# A helical minibinder against a Thermonema nuclease

The starting design is a 66-residue minibinder whose two helices, joined by a loop, lie against a largely helical face of a nuclease from Thermonema. All structures and binding outcomes described here come from computation, not experiment.

Target sequence: MIQEEDKAAEIALRLDAIAANLLYPSETDEPFEGFYWLIEKTEGALTKEEVRAILDLPDEVPIEERRFDAFFYPVAVPQDWHSEEELELVNQFQEMIFELRKLLRKPQVFVVGGEVEKEVYIVGKVKEHNFWAGLKTKIVET

Starting design: QEEEEEEEEEEEELKEEEEELKELQEEYEEQPENSPLREFYAALIKRAKKSMKKMMKKIKKKKKKQ

Backbone model:
Amino acid sequence: MIQEEDKAAEIALRLDAIAANLLYPSETDEPFEGFYWLIEKTEGALTKEEVRAILDLPDEVPIEERRFDAFFYPVAVPQDWHSEEELELVNQFQEMIFELRKLLRKPQVFVVGGEVEKEVYIVGKVKEHNFWAGLKTKIVET
Amino acid sequence: QEEEEEEEEEEEELKEEEEELKELQEEYEEQPENSPLREFYAALIKRAKKSMKKMMKKIKKKKKKQ
């Protein structure tokens, strides 16, 4: 348990570094934070019920699962009207997404809580390890 | 010793890139032809191919020095 947690914390710091200078844009721009979950699930996708249990959330707190590709599409696809600065951000997001996909097995996106401010967990099982990790951020949607 | 470890790490990274590229290509094909999500996978595929070309050149240079 302690040695597994040391490795998981190391992975979470790596995730911090991968996303360090990026903000996910919604009505506000919010940073990403690396995190890990020490859970016994070894195969399969997380369900909303499992996420509720992991986060110890009351039953009334809504949880939505979104597609990983749809969640990241707005920041990862270059457009003809993008400036050089916007294209550089797209490039940086593509690098982050690529590193996430290499590190995590089939990452999932869970959107948790609030009518306006919501927590977002981008999470997957870390390949070749028995713990889960990812990035969390916040979004503001009305 | 250090050279062998670096070579193993670089080859393992290339294998990971190849696996990721294959997954991206499969996911691209799974999308309906008119889905905007095809653009997401196409962008990442393009990046993966560029990354792999850089890795192959780096490995090739080190093998020439050996």

Binder helix 1 is rich in glutamate and runs past target F98, R101 and K102. Helix 2 covers the target surface from F68 to V77 and continues over Q94 to F98. Each trial alters the incumbent, meaning the best design so far, and is compared with it.

## Helix 2 and the surface around target D69

Trial 1 is E16R+Y41G. Binder E16 only grazes target K102, while Y41 rests against target D69 and hydrogen-bonds to it. The variant is predicted to bind worse. Neither new residue holds a target contact, although binder Y28 picks up a hydrogen bond to D69. Losing the tyrosine is a plausible cause, and glycine may also loosen the helix.

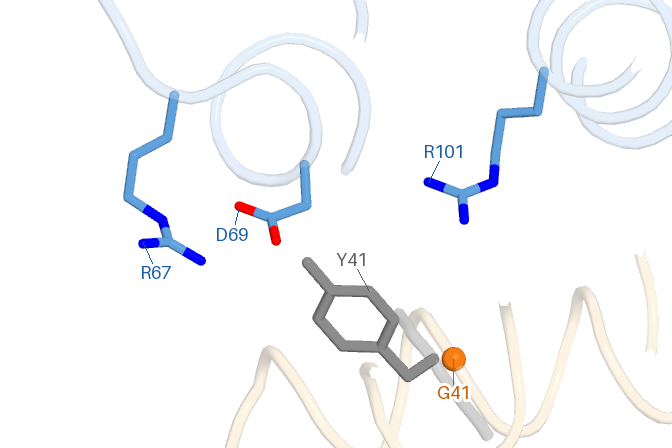
Y41G near target R67, D69 and R101, with the old side chain in gray, the new residue in orange and target residues in blue. The close-ups each come from a single predicted structure, whose polar contacts are dashed; only those that persist from model to model count as bonds in the text.

Trial 2, E27Q+Y41L, replaces the same tyrosine along with a glutamate that forms a salt bridge to target R101. The pair is predicted to weaken binding. Q27 hydrogen-bonds to R101 but lacks the charge, and L41 makes no lasting contact. Leucine has no hydroxyl to offer target D69, so both changes may contribute.

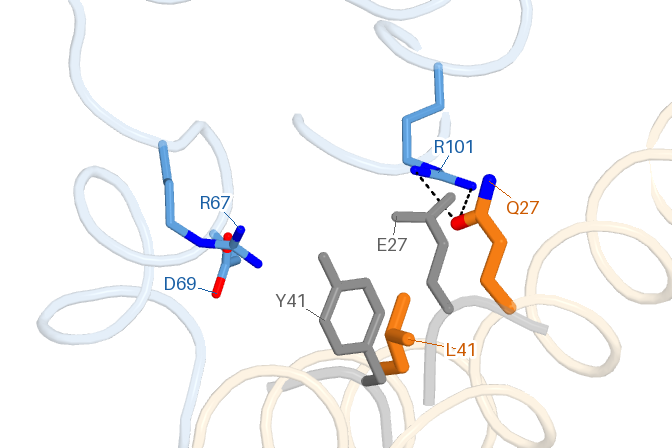
Y41L and E27Q beside target R67, D69 and R101.

Trial 3 makes E17Q+L37H+F40H. Binder E17 touches target F98 and pairs with K102, L37 lies on target D69 and A70, and F40 nestles among target F68, D69, F72, Y73, A76 and I97. This design is predicted to bind far worse. H37 adds contact with Y73, but H40 retains only D69 and I97, and Q17 loses the salt bridge. A polar imidazole probably suits the mostly hydrophobic pocket poorly.

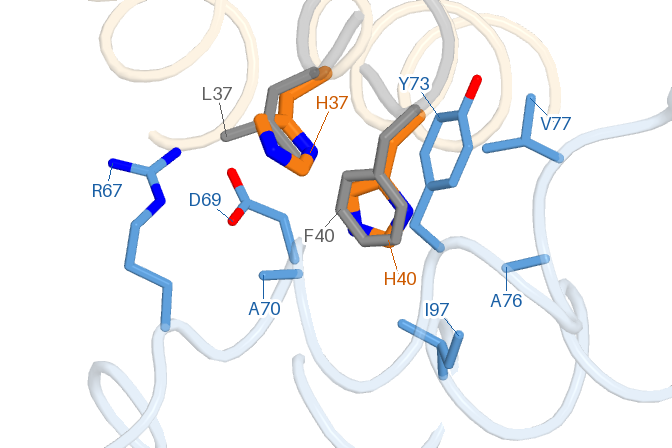
F40H and L37H among target D69, A70, Y73, A76 and I97.

In trial 4, F40L+A43N+R47K, the pocket phenylalanine changes together with A43, which skims target A76, P78 and Q94, and R47, which lies against target Q94 and pairs with E95. The changes are predicted to destabilize the complex. L40 touches target D69, A76 and V77 but none of the aromatic residues. N43 meets Q94, and K47 keeps the salt bridge while hydrogen-bonding to target N91. Poorer filling of the pocket may matter, though it is not tested alone.

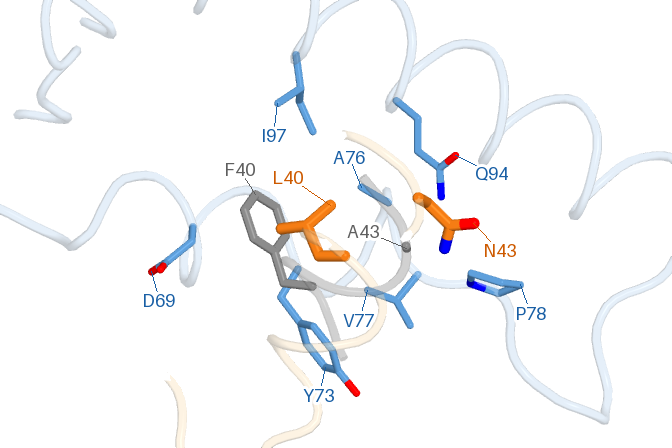
F40L and A43N with target D69, A76, V77 and Q94.

Trial 5 is L24K+Q31L+F40N. Besides F40, it replaces L24, which sits on target F98 and R101, and the loop residue Q31, which hydrogen-bonds to target R67. The variant is predicted to bind much worse, and it cannot be placed reliably on the target. Likely liabilities are a small polar amide in the pocket and a lysine next to positively charged R101.

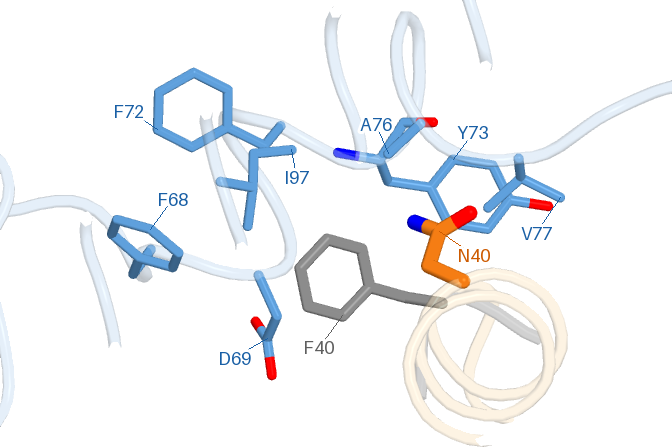
F40N, overlaid on the earlier design's pose, among target F68, F72, Y73 and I97.

Trial 6, E17D+F40L, shortens the partner of target F98 and K102 and again puts leucine in the pocket. Predicted binding is about unchanged, so the starting design stays. D17 keeps the K102 salt bridge, L40 touches only target D69, and binder L44 and R47 gain contact with F98. Leucine at position 40 thus seems tolerable in this combination, perhaps because the aspartate or the shifted packing compensates.

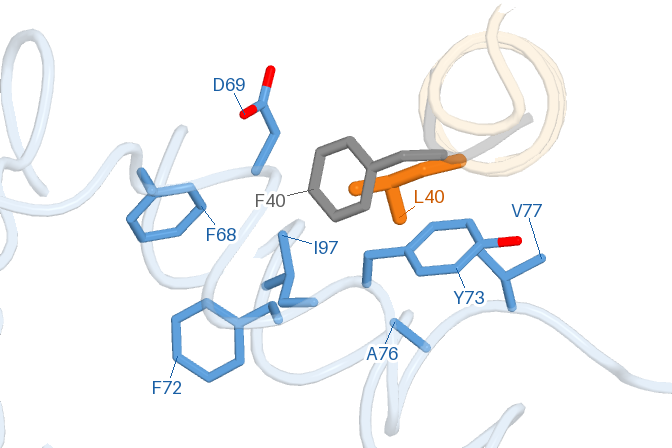
F40L surrounded by target F68, D69, F72, Y73 and I97.

## Helix 1 at target F98 and R101

Trial 7 combines E20R+L24Q+Y41V. Binder E20 lies against target F98, R101 and K102 and forms a salt bridge to R101. L24 shares F98 and R101, and Y41 bonds to target D69. The set is predicted to destabilize the complex severely, and no dependable bound arrangement emerges. Charge reversal beside R101 and K102 may cause repulsion, compounded by the loss of the leucine and tyrosine contacts.

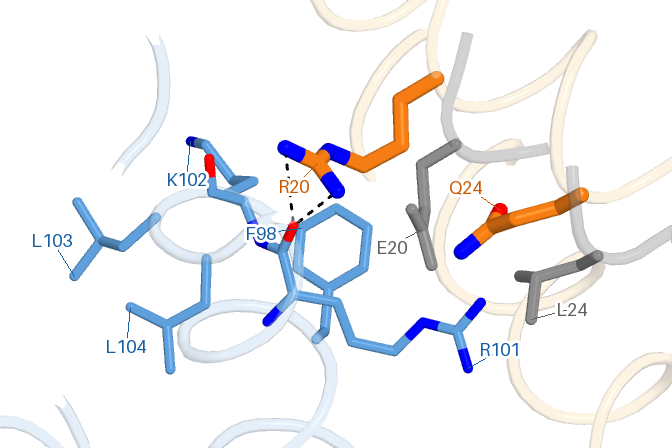
E20R and L24Q near target F98, R101 and K102.

Trial 8, E20W+E23Y, puts aromatic rings in place of E20 and of E23, which only brushes target R101. It is predicted to weaken binding. W20 lies on target I97, F98 and R101, and Y23 hydrogen-bonds to R101. However, the salt bridges from binder positions 17 and 20 disappear, as does the packing of L24. The new ring contacts apparently do not repay those losses.

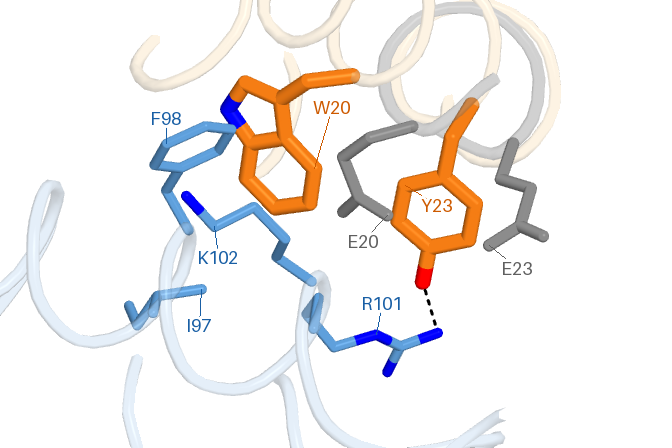
E20W and E23Y with target I97, F98, R101 and K102.

## The pocket rim and the surface around target F98

Trial 9 is E27Q+L37H+F40M, affecting the salt bridge to target R101, the contact with target D69 and A70, and the pocket. The design is predicted to bind worse. Q27 and H37 hydrogen-bond to R101 and D69 respectively, while M40 reaches target D69, F72 and A76 but misses F68, Y73 and I97. A less complete pocket fit and a lost charge pair could each be responsible.

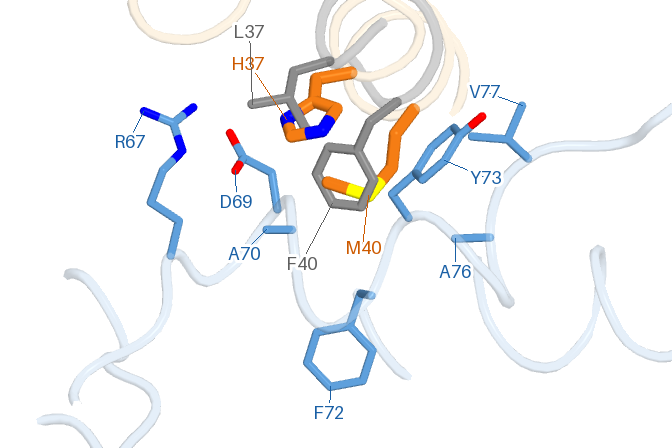
F40M and L37H beside target D69, A70, F72, Y73 and A76.

Trial 10, E17I+L24Y+E27F, changes helix 1 residues that engage target F98, R101 and K102. It is predicted to destabilize the complex. Y24 keeps the leucine's partners, but I17 has no persistent contact and F27 hardly reaches R101. Binder E13 and E23 form substitute salt bridges to K102 and R101. Even so, hydrophobic side chains seem a poor exchange for acids along this basic stretch.

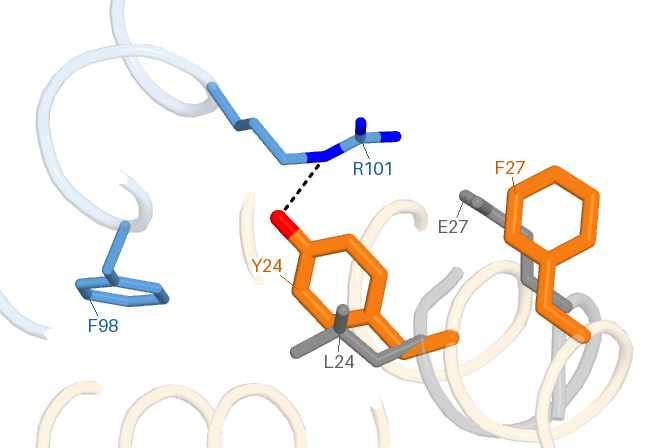
L24Y and E27F next to target F98 and R101.

Trial 11 makes L37K+E39T. Binder L37 rests on target D69 and A70, while E39 hydrogen-bonds to target Y73 and touches V77. The variant is predicted to bind about as well as the incumbent and is not adopted. K37 gains a salt bridge to D69 but sits near positively charged target R67, and T39 keeps V77 without the hydrogen bond. Gains and losses may cancel.

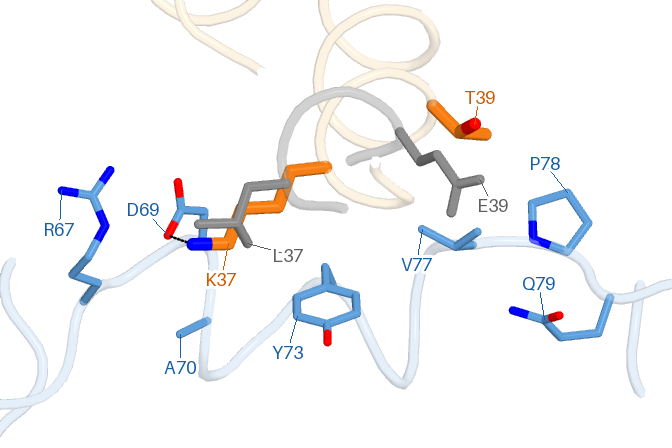
L37K and E39T with target R67, D69, Y73 and V77.

Trial 12 is K15R+P36G+A48M. Binder K15 has no regular partner, P36 rests on target Y73, and A48 touches target F98. The changes are predicted to strengthen binding, and all three pass into the new incumbent. R15 stays free and G36 only skims the target, whereas M48 spans F98 and K102. Elsewhere, binder E19 pairs with target R105, and E17 and E20 leave F98. Methionine's longer nonpolar reach is an attractive explanation, but its effect cannot be separated from that of the other changes.

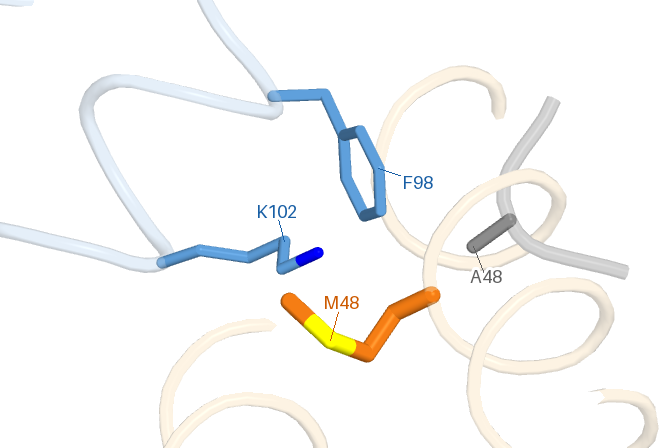
A48M beside target F98 and K102.

Trial 13 applies L37Q+F40K to this incumbent, in which L37 touches target D69 and Y73, and F40 contacts target F68, D69, F72, A76, V77 and I97. The result is predicted to bind far worse. Its position on the target is too uncertain to assign contacts. Burying a charge in the hydrophobic pocket is probably costly, even with D69 nearby.

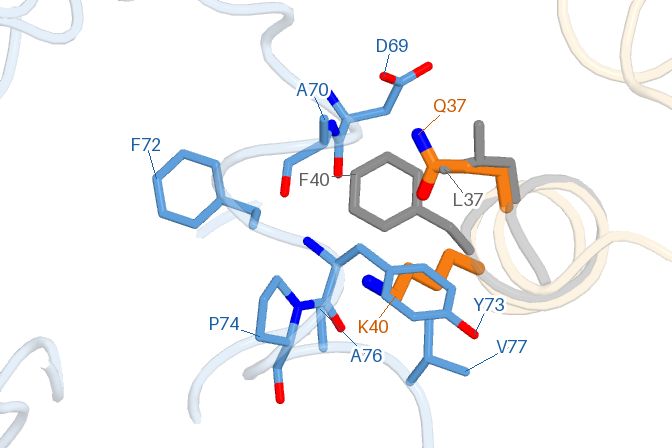
F40K and L37Q, overlaid on the earlier design's pose, near target D69, F72, Y73 and A76.

## Polar contacts around the hydrophobic center

In trial 14, E39L+R47V, binder E39 starts out against target V77 and P78. R47 hydrogen-bonds to target N91 and Q94, pairs with E95 and lies along Q94 and F98. The changes are predicted to weaken binding greatly. L39 still touches V77, and V47 still touches Q94 and F98, but the arginine's polar network is gone. That loss is the likeliest cause, since valine can supply neither the charge nor the side-chain hydrogen bonds.

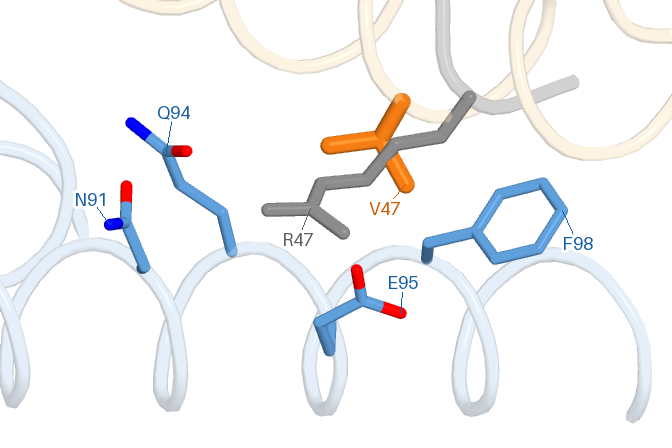
R47V with target N91, Q94, E95 and F98.

Trial 15 is E17D+Q31Y. Binder E17 pairs with target K102, and Q31 now makes only glancing contact with target R67 and D69. The pair is predicted to stabilize the complex, and both changes are carried forward. Y31 hydrogen-bonds to R67 and D69, while D17 keeps its salt bridge and binder E13 joins it at K102. Tyrosine plausibly spans a gap that glutamine leaves open, although the aspartate may also help.

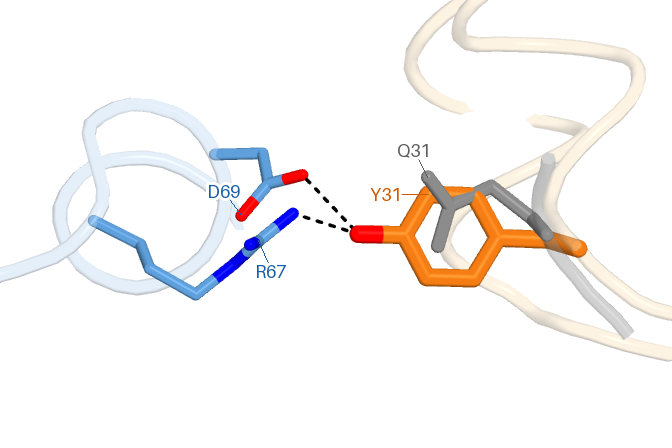
Q31Y beside target R67 and D69.

Trial 16 makes E12L+E13A+E20D. Binder E12 lies against the like-charged target E128, E13 pairs with target K102, and E20 bridges target R101 and K127. This variant is predicted to bind worse. L12 touches E128 without the repulsion, but A13 loses K102 and D20 holds only K127. The link from binder E19 to target R105 also goes. The lost salt bridges probably outweigh any relief at E128.

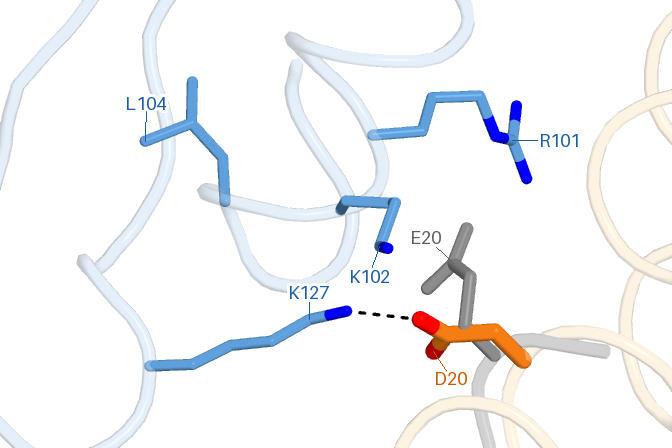
E20D near target R101, K102, L104 and K127.

Trial 17 is K22V+A43N+M55T. Binder A43 touches target Q94, while K22 and M55 have no consistent target partners. Predicted binding stays essentially level, and the incumbent is retained. V22 and T55 remain unengaged. N43 adds a hydrogen bond to Q94 as binder R47 loses its bond to the backbone of target N91, which may amount to an even trade.

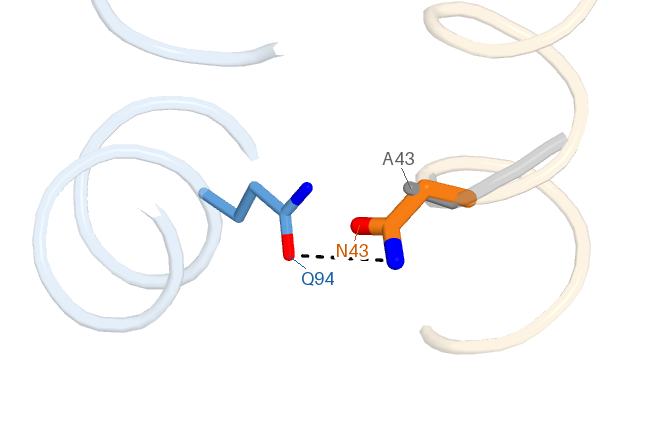
A43N next to target Q94.

## The whole interface

The best design overall comes from trial 15. It carries K15R+E17D+Q31Y+P36G+A48M and is predicted to bind better than the start, with a confidently modelled interface.

Final sequence: QEEEEEEEEEEEELREDEEELKELQEEYEEYPENSGLREFYAALIKRMKKSMKKMMKKIKKKKKKQ

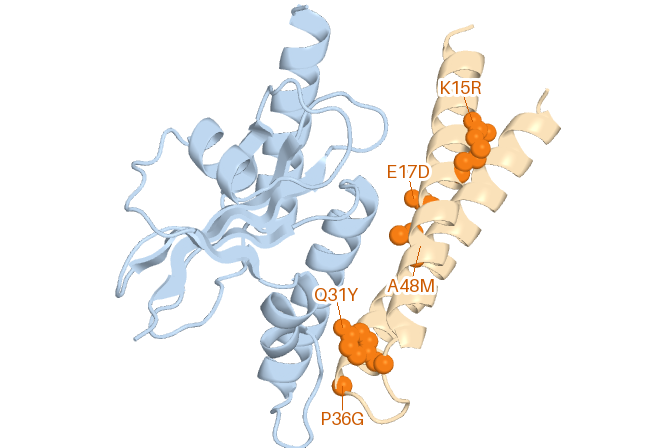
The final complex, with the target in pale blue, the binder in pale orange and side chains that differ from the start as orange spheres.

The predictions favor a hydrophobic center on helix 2, surrounded by well-matched polar contacts. Because every trial combines changes, preferences at single positions are inferences. Binder position 40 suits phenylalanine, which fits among target F68, F72, A76 and I97. Leucine is tolerated in one combination, whereas every design with histidine, asparagine or lysine there is predicted to bind far worse. Binder L44 and M48 provide nonpolar cover for target F98.

Around that center, the predictions favor tyrosines at binder positions 31 and 41 to hydrogen-bond with target D69, with Y31 also reaching target R67. Position 47 calls for a long, positive side chain, as arginine provides for target N91, Q94 and E95. Helix 1 does best with acids at positions 13, 17, 19, 20 and 27, facing target R101, K102, R105 and K127. Aspartate suffices at 17, while glutamate's extra length appears useful at 20.

The changes to avoid are polar or charged side chains in the pocket, removal of the tyrosine at 41, a short hydrophobic residue at 47, and replacement of the salt-bridging acids of helix 1 with positive or bulky hydrophobic residues.